# Shaping an antibody against an NfeD-like domain

The target is an NfeD-like C-terminal domain-containing protein.

Target sequence: MTPLIRYSLLQLPGLLLIASLGWWAWSSGWVSAGTAVALFLVWLLKDALLYPLYRPALERQVPCGGQALVGRHATVITALHPVGRVRVDGESWRARSAHGEPVPAGRGVRVIDAEGLTLTVEPID

Starting antibody Fv, numbered sequentially along each chain: VH: QVQLVQSGAEMKKPGASVKVSCKASGYTLTDYDMHWVRQAPGQGLEWMGWIHRGDGETNYAQKFQDWVTMTRDTSINTAYMELRLRSDDTAVYYCARLDIKGYYGYFDDWGQGTLVTVSS VL: DIQMTQSPSFLSASVGDRVTITCRASQGISSYLAWYQQKPGKAPKLLIYAASNLERGVPSRFGGSGSGTEFTLTISSLQPEDFATYYCQQLYTLPFTFGPGTKVEIK

Structure prediction before any mutation:
């Protein structure tokens, strides 16, 4: 489902409310049909202008597996030579060094990527 | 220049706790992981656990998991090991600094040891 | 956990002898092994890191070798100050574990 479609679905309750209020106000003689249409178009323009601000959040997939850990700090439990294990948030994960270099146990690392259940990490200076 | 100075010997009964201090000088405690190792009289060395230099996260050997607490006070550059004592916990307790050269770690500096005697 | 063993447990030797101490790991630890010397009443002192590298200030008569599961510490010409207990330690994975020690005594 594209971010545009998702954003559009989230705007439907607001569009229905504004359309309902505009129709009711026109029916009651408060505004002309032209005024009601103009206010509705301004509301649609607001939604279009706000889309670029929300797009990054709407494009974010639900994290699964190791991807939720990207950017986190970890501690090496088993030396990465170049594959070993790290601890992240109290849990042990298989990890590999980003550049193939060995990383000893006890060193702090940063998770930079994940493929399935294997993290890719780099040493923290 | 690097020096680890531990608190003095203690005598305790089973069920009591002991808190051994390890004051570091010549370096900043947050630059190196601190490990604790003990040695029963006439016996070998036994690794107990460590406290991570960056965030203070701890990792204990399974044997000590519910009995030991390792902490530190970075404002006075001092690490602590607190142990709830059992009758077989008489030992010399050491703090040791883990250093990393290239791809390898090792304990390059040790405290002088703190004898903890547990007697009924 | 990785179990470490050492042989022999005790060794009697004379000054000038060549001494060899063996350390074995229950699984491969690459070269993540250190050797320590401990004299009675003293903290251990690092001799060898990464299986074969001499720590600064350690006499050249000490040498280490091995990788994987079997390692040796060699003292080429034993001196009076070398009578001590020697421990190996794996630093491949937590928990870090030590060998049981080899006591070198004067003959």
């Amino acid at each position: 489902m594209t971010p545009l479609i998702r954003y559009s679905l989230l705007q439907l309750p607001g569009l229905l409310l504004i359309a309902s209020l505009g129709w009711w106000a026109w029916s009651s003689g408060w505004v002309s049909a032209g005024t009601a249409v103009a206010l509705f178009l301004v509301w649609l323009l607001k939604d279009a202008l706000l889309y670029p601000l929300y797009r990054p959040a709407l494009e974010r997939q639900v994290p699964c597996g190791g991807q939720a850990l990207v950017g986190r700090h970890a501690t090496v439990i088993t030396a990465l030579h170049p594959v070993g294990r790290v601890r992240v948030d109290g849990e042990s994960w298989r990890a590999r060094s980003a550049h193939g270099e060995p990383v000893p146990a006890g060193r702090g690392v940063r998770v930079i990527d994940a493929e399935g259940l294997t993290l890719t990490v780099e040493p923290i200076d | 220049q690097v020096q680890l100075v531990q608190s003095g010997a203690e005598m305790k009964k089973p069920g009591a706790s002991v808190k051994v201090s390890c004051k570091a000088s010549g370096y900043t405690l947050t630059d190196y992981d601190m490990h604790w190792v003990r040695q029963a009289p006439g016996q070998g060395l036994e690794w107990m656990g460590w406290i991570h230099r960056g965030d203070g996260e701890t990792n204990y050997a399974q044997k000590f998991q519910d009995w030991v607490t390792m902490t530190r006070d970075t404002s006075i550059n001092t690490a602590y090991m607190e142990l709830r004592l059992r009758s077989d916990d008489t030992a010399v307790y050491y703090c040791a600094r883990l250093d990393i050269k290239g791809y390898y770690g090792y304990f390059d500096d040790w405290g002088q040891g703190t004898l903890v005697t547990v007697s009924s | 956990d990785i179990q470490m063993t050492q042989s022999p447990s005790f060794l009697s030797a004379s000054v000038g002898d060549r001494v060899t101490i063996t350390c074995r790991a229950s699984q491969g630890i690459s070269s993540y092994l250190a050797w320590y010397q401990q004299k009675p009443g003293k903290a251990p002192k690092l001799l060898i890191y990464a299986a074969s590298n001499l720590e600064r200030g350690v006499p050249s008569r000490f040498g280490g070798s091995g990788s994987g599961t079997e390692f040796t510490l060699t003292i080429s010409s034993l001196q009076p100050e070398d009578f001590a207990t020697y421990y190996c330690q794996q630093l491949y994975t937590l928990p870090f574990t030590f060998g049981p020690g080899t006591k070198v005594e004067i003959k």

All structures and outcomes here come from computational prediction, not from laboratory measurement.

## 1. Heavy p.Trp50Phe

What happens when heavy Trp50, in CDR-H2, becomes the smaller aromatic phenylalanine?

Result: A predicted gain, and this variant becomes the running best. Tryptophan rests against target Thr75, whereas phenylalanine meets target Gly106; heavy Ile100 also loses contact with target Arg107. The smaller ring may fit better against glycine, which leaves its backbone accessible.

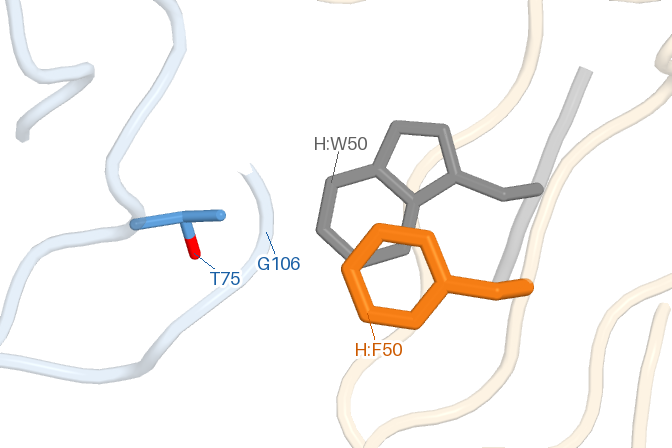
Heavy p.Trp50Phe by target Thr75 and Gly106, with the old side chain gray, the new one orange and target residues blue. Throughout, dashed lines are the polar contacts of just the one model drawn; the discussion ignores those that don't recur across predictions.

## 2. Light p.Phe96Tyr

How does adding a hydroxyl to light Phe96, in CDR-L3, play out?

Result: The calculation strongly disfavors it. Tyrosine keeps phenylalanine's contact with target Ala105 and adds a hydrogen bond to that residue's backbone. Accommodating the polar group may cost more than the bond repays.

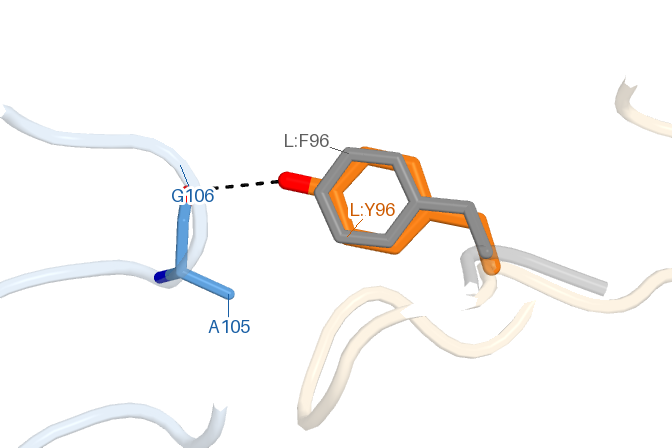
Light p.Phe96Tyr with target Ala105 and Gly106.

## 3. Heavy p.Gly105Leu

What comes of giving heavy Gly105, in CDR-H3, a leucine side chain?

Result: Predicted binding is about the same, so glycine stays. Leucine reaches target Pro104, where glycine has no lasting contact, but extra contact need not bring an advantage.

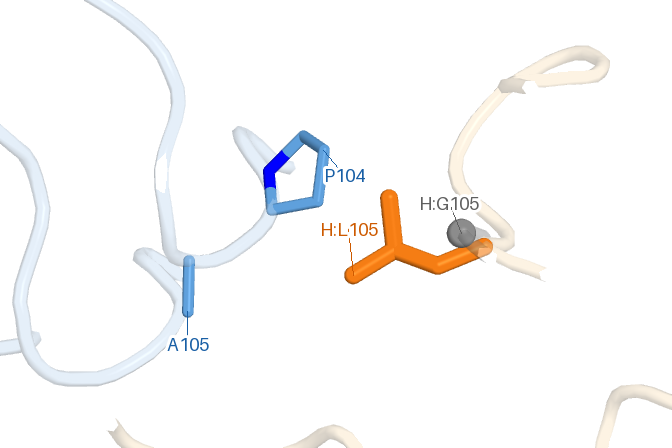
Heavy p.Gly105Leu with target Pro104 and Ala105.

## 4. Light p.Phe96Met

How does flexible methionine compare with the ring of light Phe96?

Result: This variant is a far poorer predicted binder. Phenylalanine sits against target Ala105, while with methionine the antibody cannot be placed reliably. A rigid, flat shape may matter here beyond hydrophobicity alone.

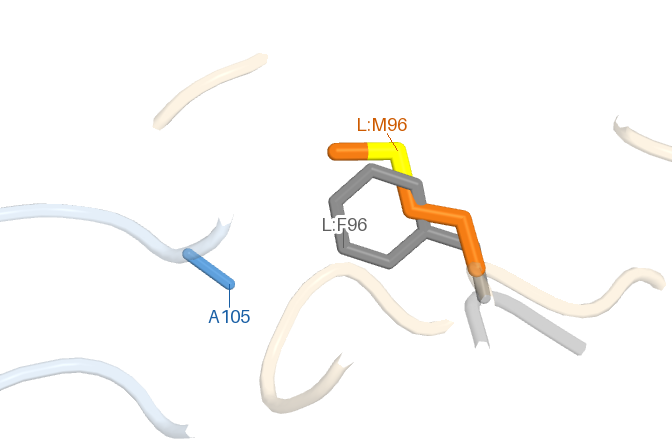
Light p.Phe96Met with target Ala105.

## 5. Heavy p.Tyr103Ser

What if heavy Tyr103, in CDR-H3, shrinks to serine?

Result: The swap brings a predicted loss. Both residues touch target Pro102, but serine probably cannot match the broad face an aromatic ring offers proline.

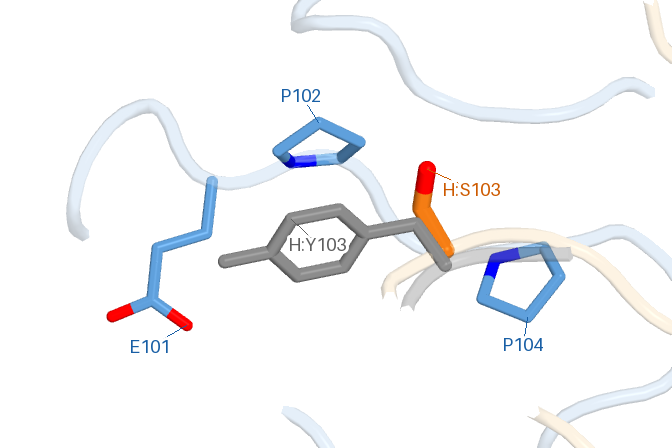
Heavy p.Tyr103Ser with target Glu101, Pro102 and Pro104.

## 6. Heavy p.Asn59Tyr

How does tyrosine fare in place of heavy Asn59, in CDR-H2?

Result: The calculation has no clear preference, and asparagine stays. A hydrogen bond to target Arg87 gives way to packing against it, and heavy His52 gains contact with target Gly108. These changes may offset each other.

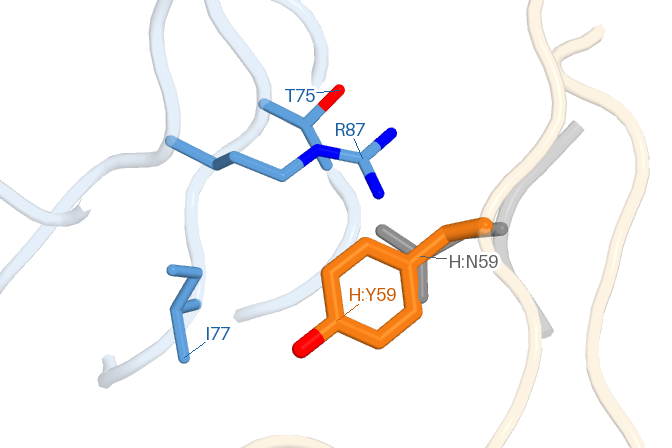
Heavy p.Asn59Tyr with target Thr75, Ile77 and Arg87.

## 7. Heavy p.Ile100Leu

What follows when heavy Ile100, in CDR-H3, becomes its isomer leucine?

Result: The prediction hardly moves, and the swap is not kept. Either side chain lies against target Pro104, suggesting that this contact is insensitive to branching.

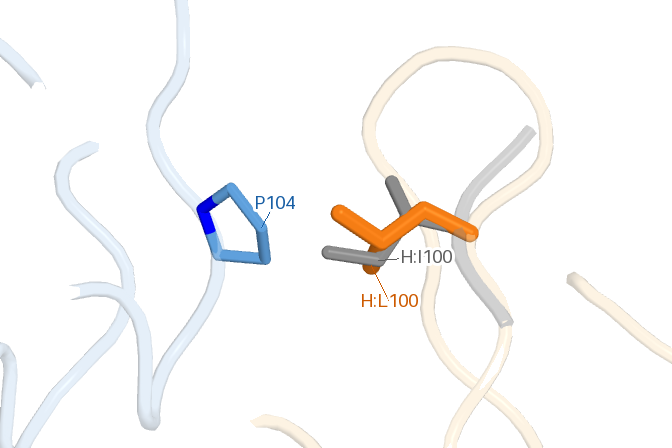
Heavy p.Ile100Leu with target Pro104.

## 8. Heavy p.Arg53Glu

What does reversing the charge of heavy Arg53, in CDR-H2, do?

Result: It makes a poorer predicted binder. Although arginine lies near the similarly charged target Arg107, it touches target Asp125 and forms a salt bridge with it. Glutamate finds no stable partner, so losing that bridge may outweigh any relief from repulsion.

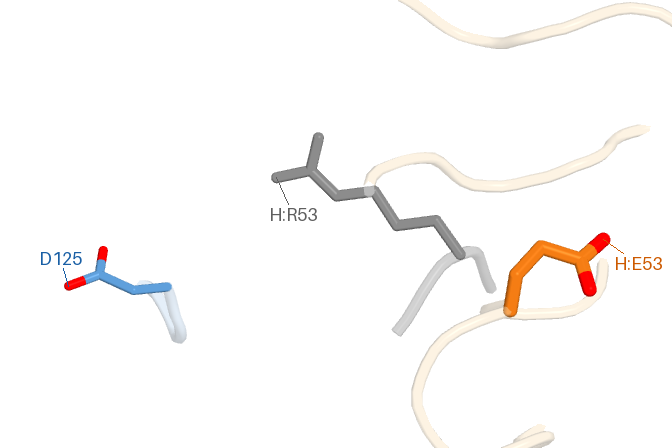
Heavy p.Arg53Glu with target Asp125.

## 9. Heavy p.Ile100Glu

What if hydrophobic heavy Ile100 becomes negatively charged glutamate?

Result: The calculation favors this swap, which joins heavy Phe50 in the running best. Glutamate preserves the contact with target Pro104 and adds a salt bridge to target Arg107. Since leucine makes little difference here, the charge pairing is the likely benefit.

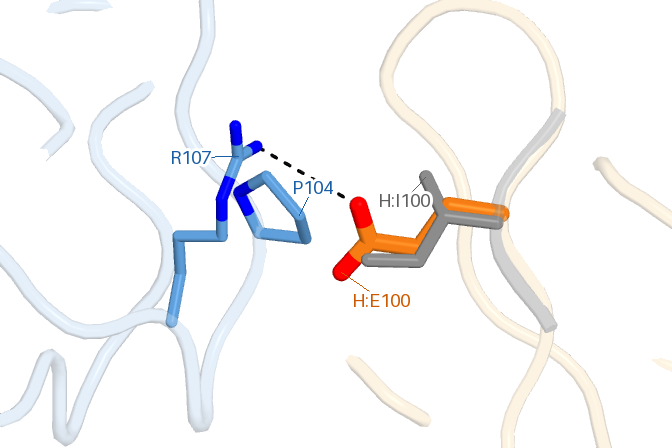
Heavy p.Ile100Glu with target Pro104 and Arg107.

## 10. Heavy p.Tyr103Ala

How does the design respond to alanine at heavy Tyr103?

Result: A predicted loss. Tyrosine touches target Glu101 and Pro102, while alanine reaches only Pro102. Heavy His52 gains packing and a hydrogen bond to the backbone of target Gly108, apparently too little to replace the ring.

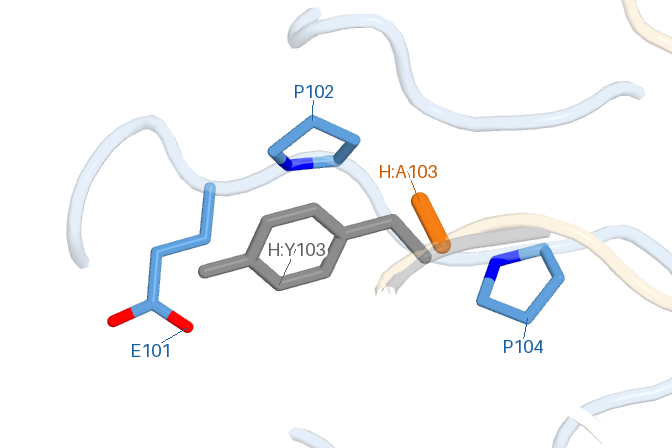
Heavy p.Tyr103Ala with target Glu101, Pro102 and Pro104.

## 11. Light p.Tyr92Leu

What happens when light Tyr92, in CDR-L3, becomes aliphatic leucine?

Result: This variant is disfavored by the calculation. Leucine retains the contact with target Thr78 and the backbone hydrogen bond with target Ala79, but no longer packs against Ala79. Light Tyr32 also loses its hydrogen bond to target His81, so the Tyr92 ring may help position its neighbors.

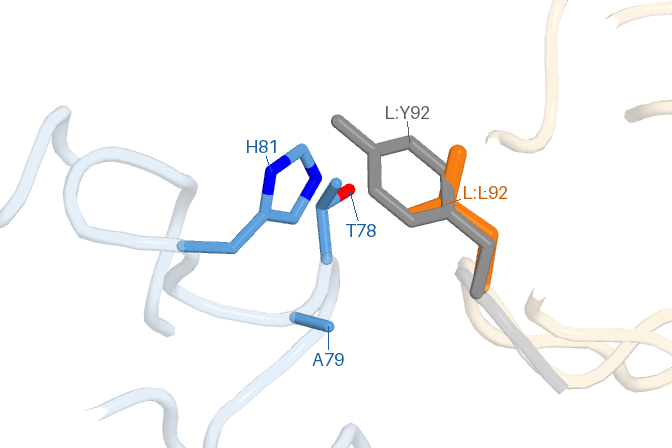
Light p.Tyr92Leu with target Thr78, Ala79 and His81.

## 12. Light p.Ser30Val

How does nonpolar valine compare with light Ser30, in CDR-L1?

Result: The variant is a better predicted binder and becomes the running best. Serine hydrogen-bonds to target His81, whereas valine nestles against it, and heavy His52 gains a hydrogen bond to the backbone of target Gly108. Covering the target histidine may be worth more than a polar bond that water could also supply.

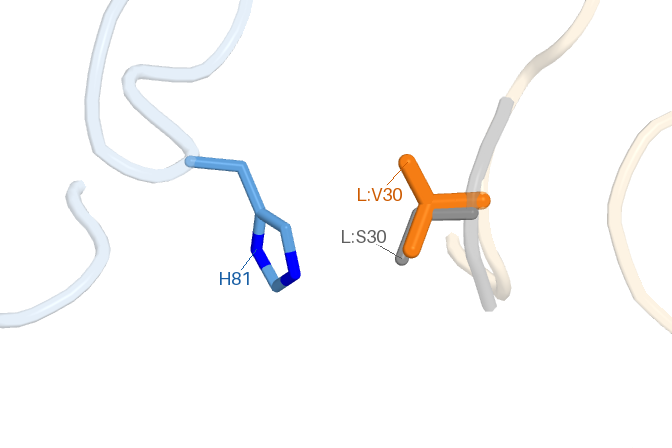
Light p.Ser30Val with target His81.

## 13. Heavy p.Gly105Leu

With heavy Glu100 and light Val30 in place, what does leucine do at heavy Gly105?

Result: The prediction is essentially level, and glycine remains. Leucine again adds contact with target Pro104, and heavy Tyr103 now touches target His81. The contacts do not explain why no benefit follows.

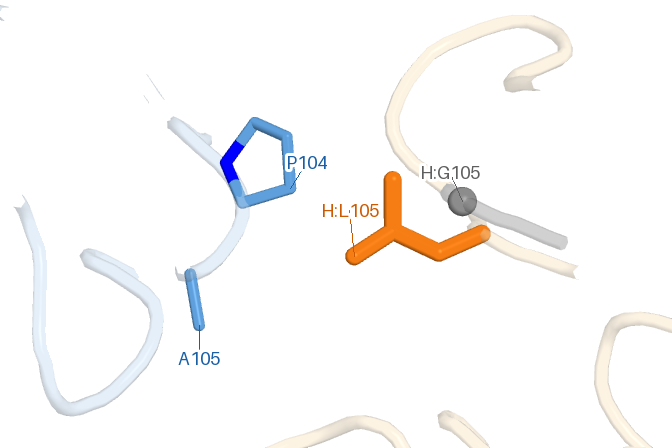
Heavy p.Gly105Leu with target Pro104 and Ala105.

## 14. Light p.Leu94Arg

What if light Leu94, in CDR-L3, becomes long, positively charged arginine?

Result: A large predicted loss follows. Leucine lies against Ile77 on a target strand, and their backbones share a hydrogen bond. With arginine, no dependable binding arrangement emerges, perhaps because its length and charge disrupt this close pairing.

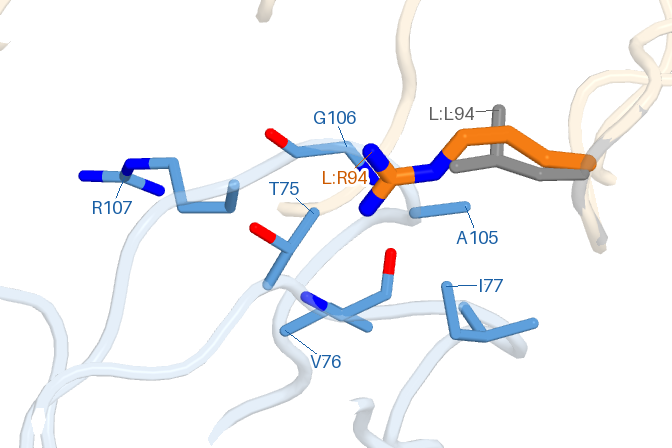
Light p.Leu94Arg laid onto the earlier design's pose, with target Thr75 to Ile77 and Ala105 to Arg107.

## 15. Light p.Phe96Tyr

How does tyrosine at light Phe96 fare in the current running best?

Result: It again gives a much poorer predicted binder. Contact with target Ala105 persists and the hydrogen bond to its backbone reappears. The repeat suggests that the hydroxyl itself suits this site poorly.

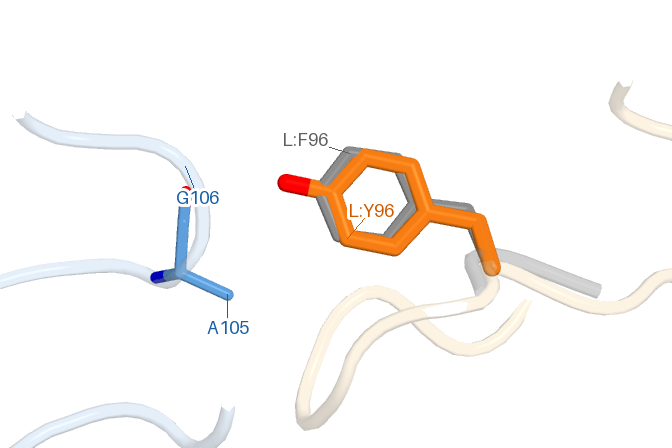
Light p.Phe96Tyr with target Ala105 and Gly106.

## 16. Light p.Glu55Gln

What comes of neutralizing light Glu55, in CDR-L2, with glutamine?

Result: Predicted binding is little changed, and glutamate stays. Neither residue consistently touches the target, which probably explains the indifference.

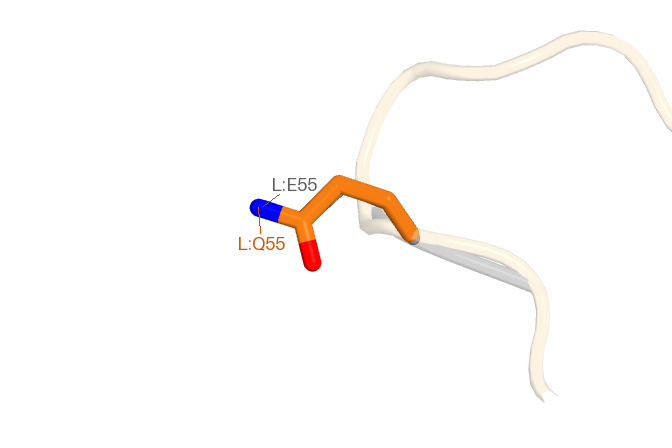
Light p.Glu55Gln, with no target residue near enough to draw.

## 17. Light p.Tyr92Leu

What does leucine do at light Tyr92 now that light Val30 is present?

Result: The calculation disfavors it again. The contact with target Thr78 and the backbone bond with target Ala79 survive, but packing against Ala79 disappears, as does the hydrogen bond from light Tyr32 to target His81. Valine apparently cannot compensate.

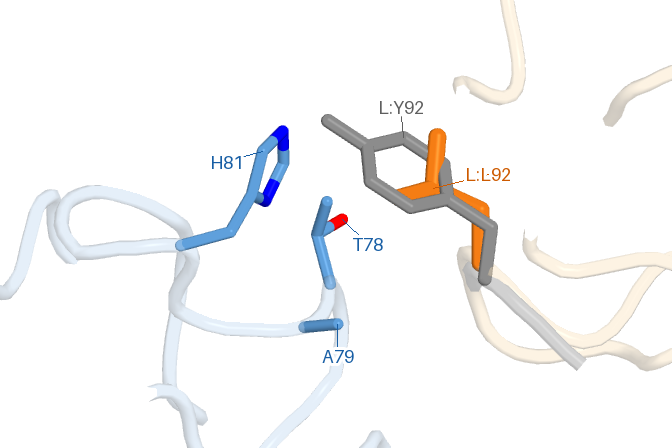
Light p.Tyr92Leu with target Thr78, Ala79 and His81.

## What this target wants from a binder

The best design overall carries heavy p.Trp50Phe/p.Ile100Glu and light p.Ser30Val, and is a far better predicted binder than the starting antibody.

Final sequence: VH: QVQLVQSGAEMKKPGASVKVSCKASGYTLTDYDMHWVRQAPGQGLEWMGFIHRGDGETNYAQKFQDWVTMTRDTSINTAYMELRLRSDDTAVYYCARLDEKGYYGYFDDWGQGTLVTVSS VL: DIQMTQSPSFLSASVGDRVTITCRASQGIVSYLAWYQQKPGKAPKLLIYAASNLERGVPSRFGGSGSGTEFTLTISSLQPEDFATYYCQQLYTLPFTFGPGTKVEIK

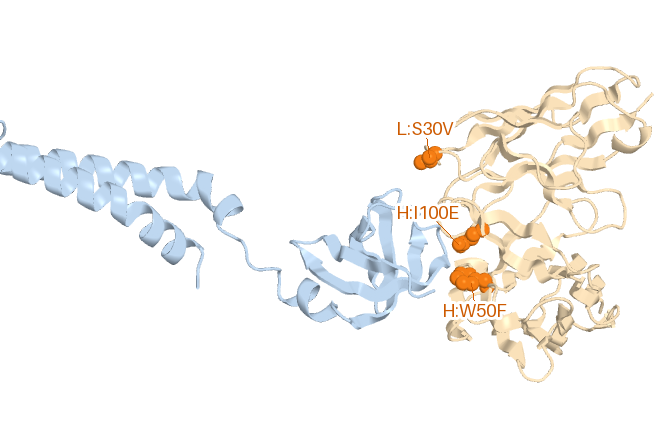
The final complex, with the target pale blue, the binder pale orange and the side chains that differ from the start as orange spheres.

On the light chain, the predictions favor a CDR-L3 that follows target Ile77 to Ala79, with backbone hydrogen bonds from light Tyr92 and Leu94 and further hydrogen bonds from light Thr93. They prefer an aromatic ring at light 92, hydrophobic leucine at light 94, phenylalanine at light 96 against target Ala105, and small, nonpolar valine at light 30, which joins light Tyr32 at target His81.

On the heavy chain, they favor the smaller aromatic Phe50 against target Gly106, acidic Glu100 beside target Arg107, and the Tyr103 ring across target Glu101 and Pro102. Heavy His52 and Asn59 supply hydrogen bonds to target Gly108 and Arg87, respectively. Arginine is preferred to glutamate at heavy 53, although its salt bridge to target Asp125 is not seen in the final model.

The predictions argue most strongly against tyrosine or methionine at light 96 and arginine at light 94, and also against removing the rings at light 92 and heavy 103. Added contact alone, as with leucine at heavy 105, does not ensure a predicted gain.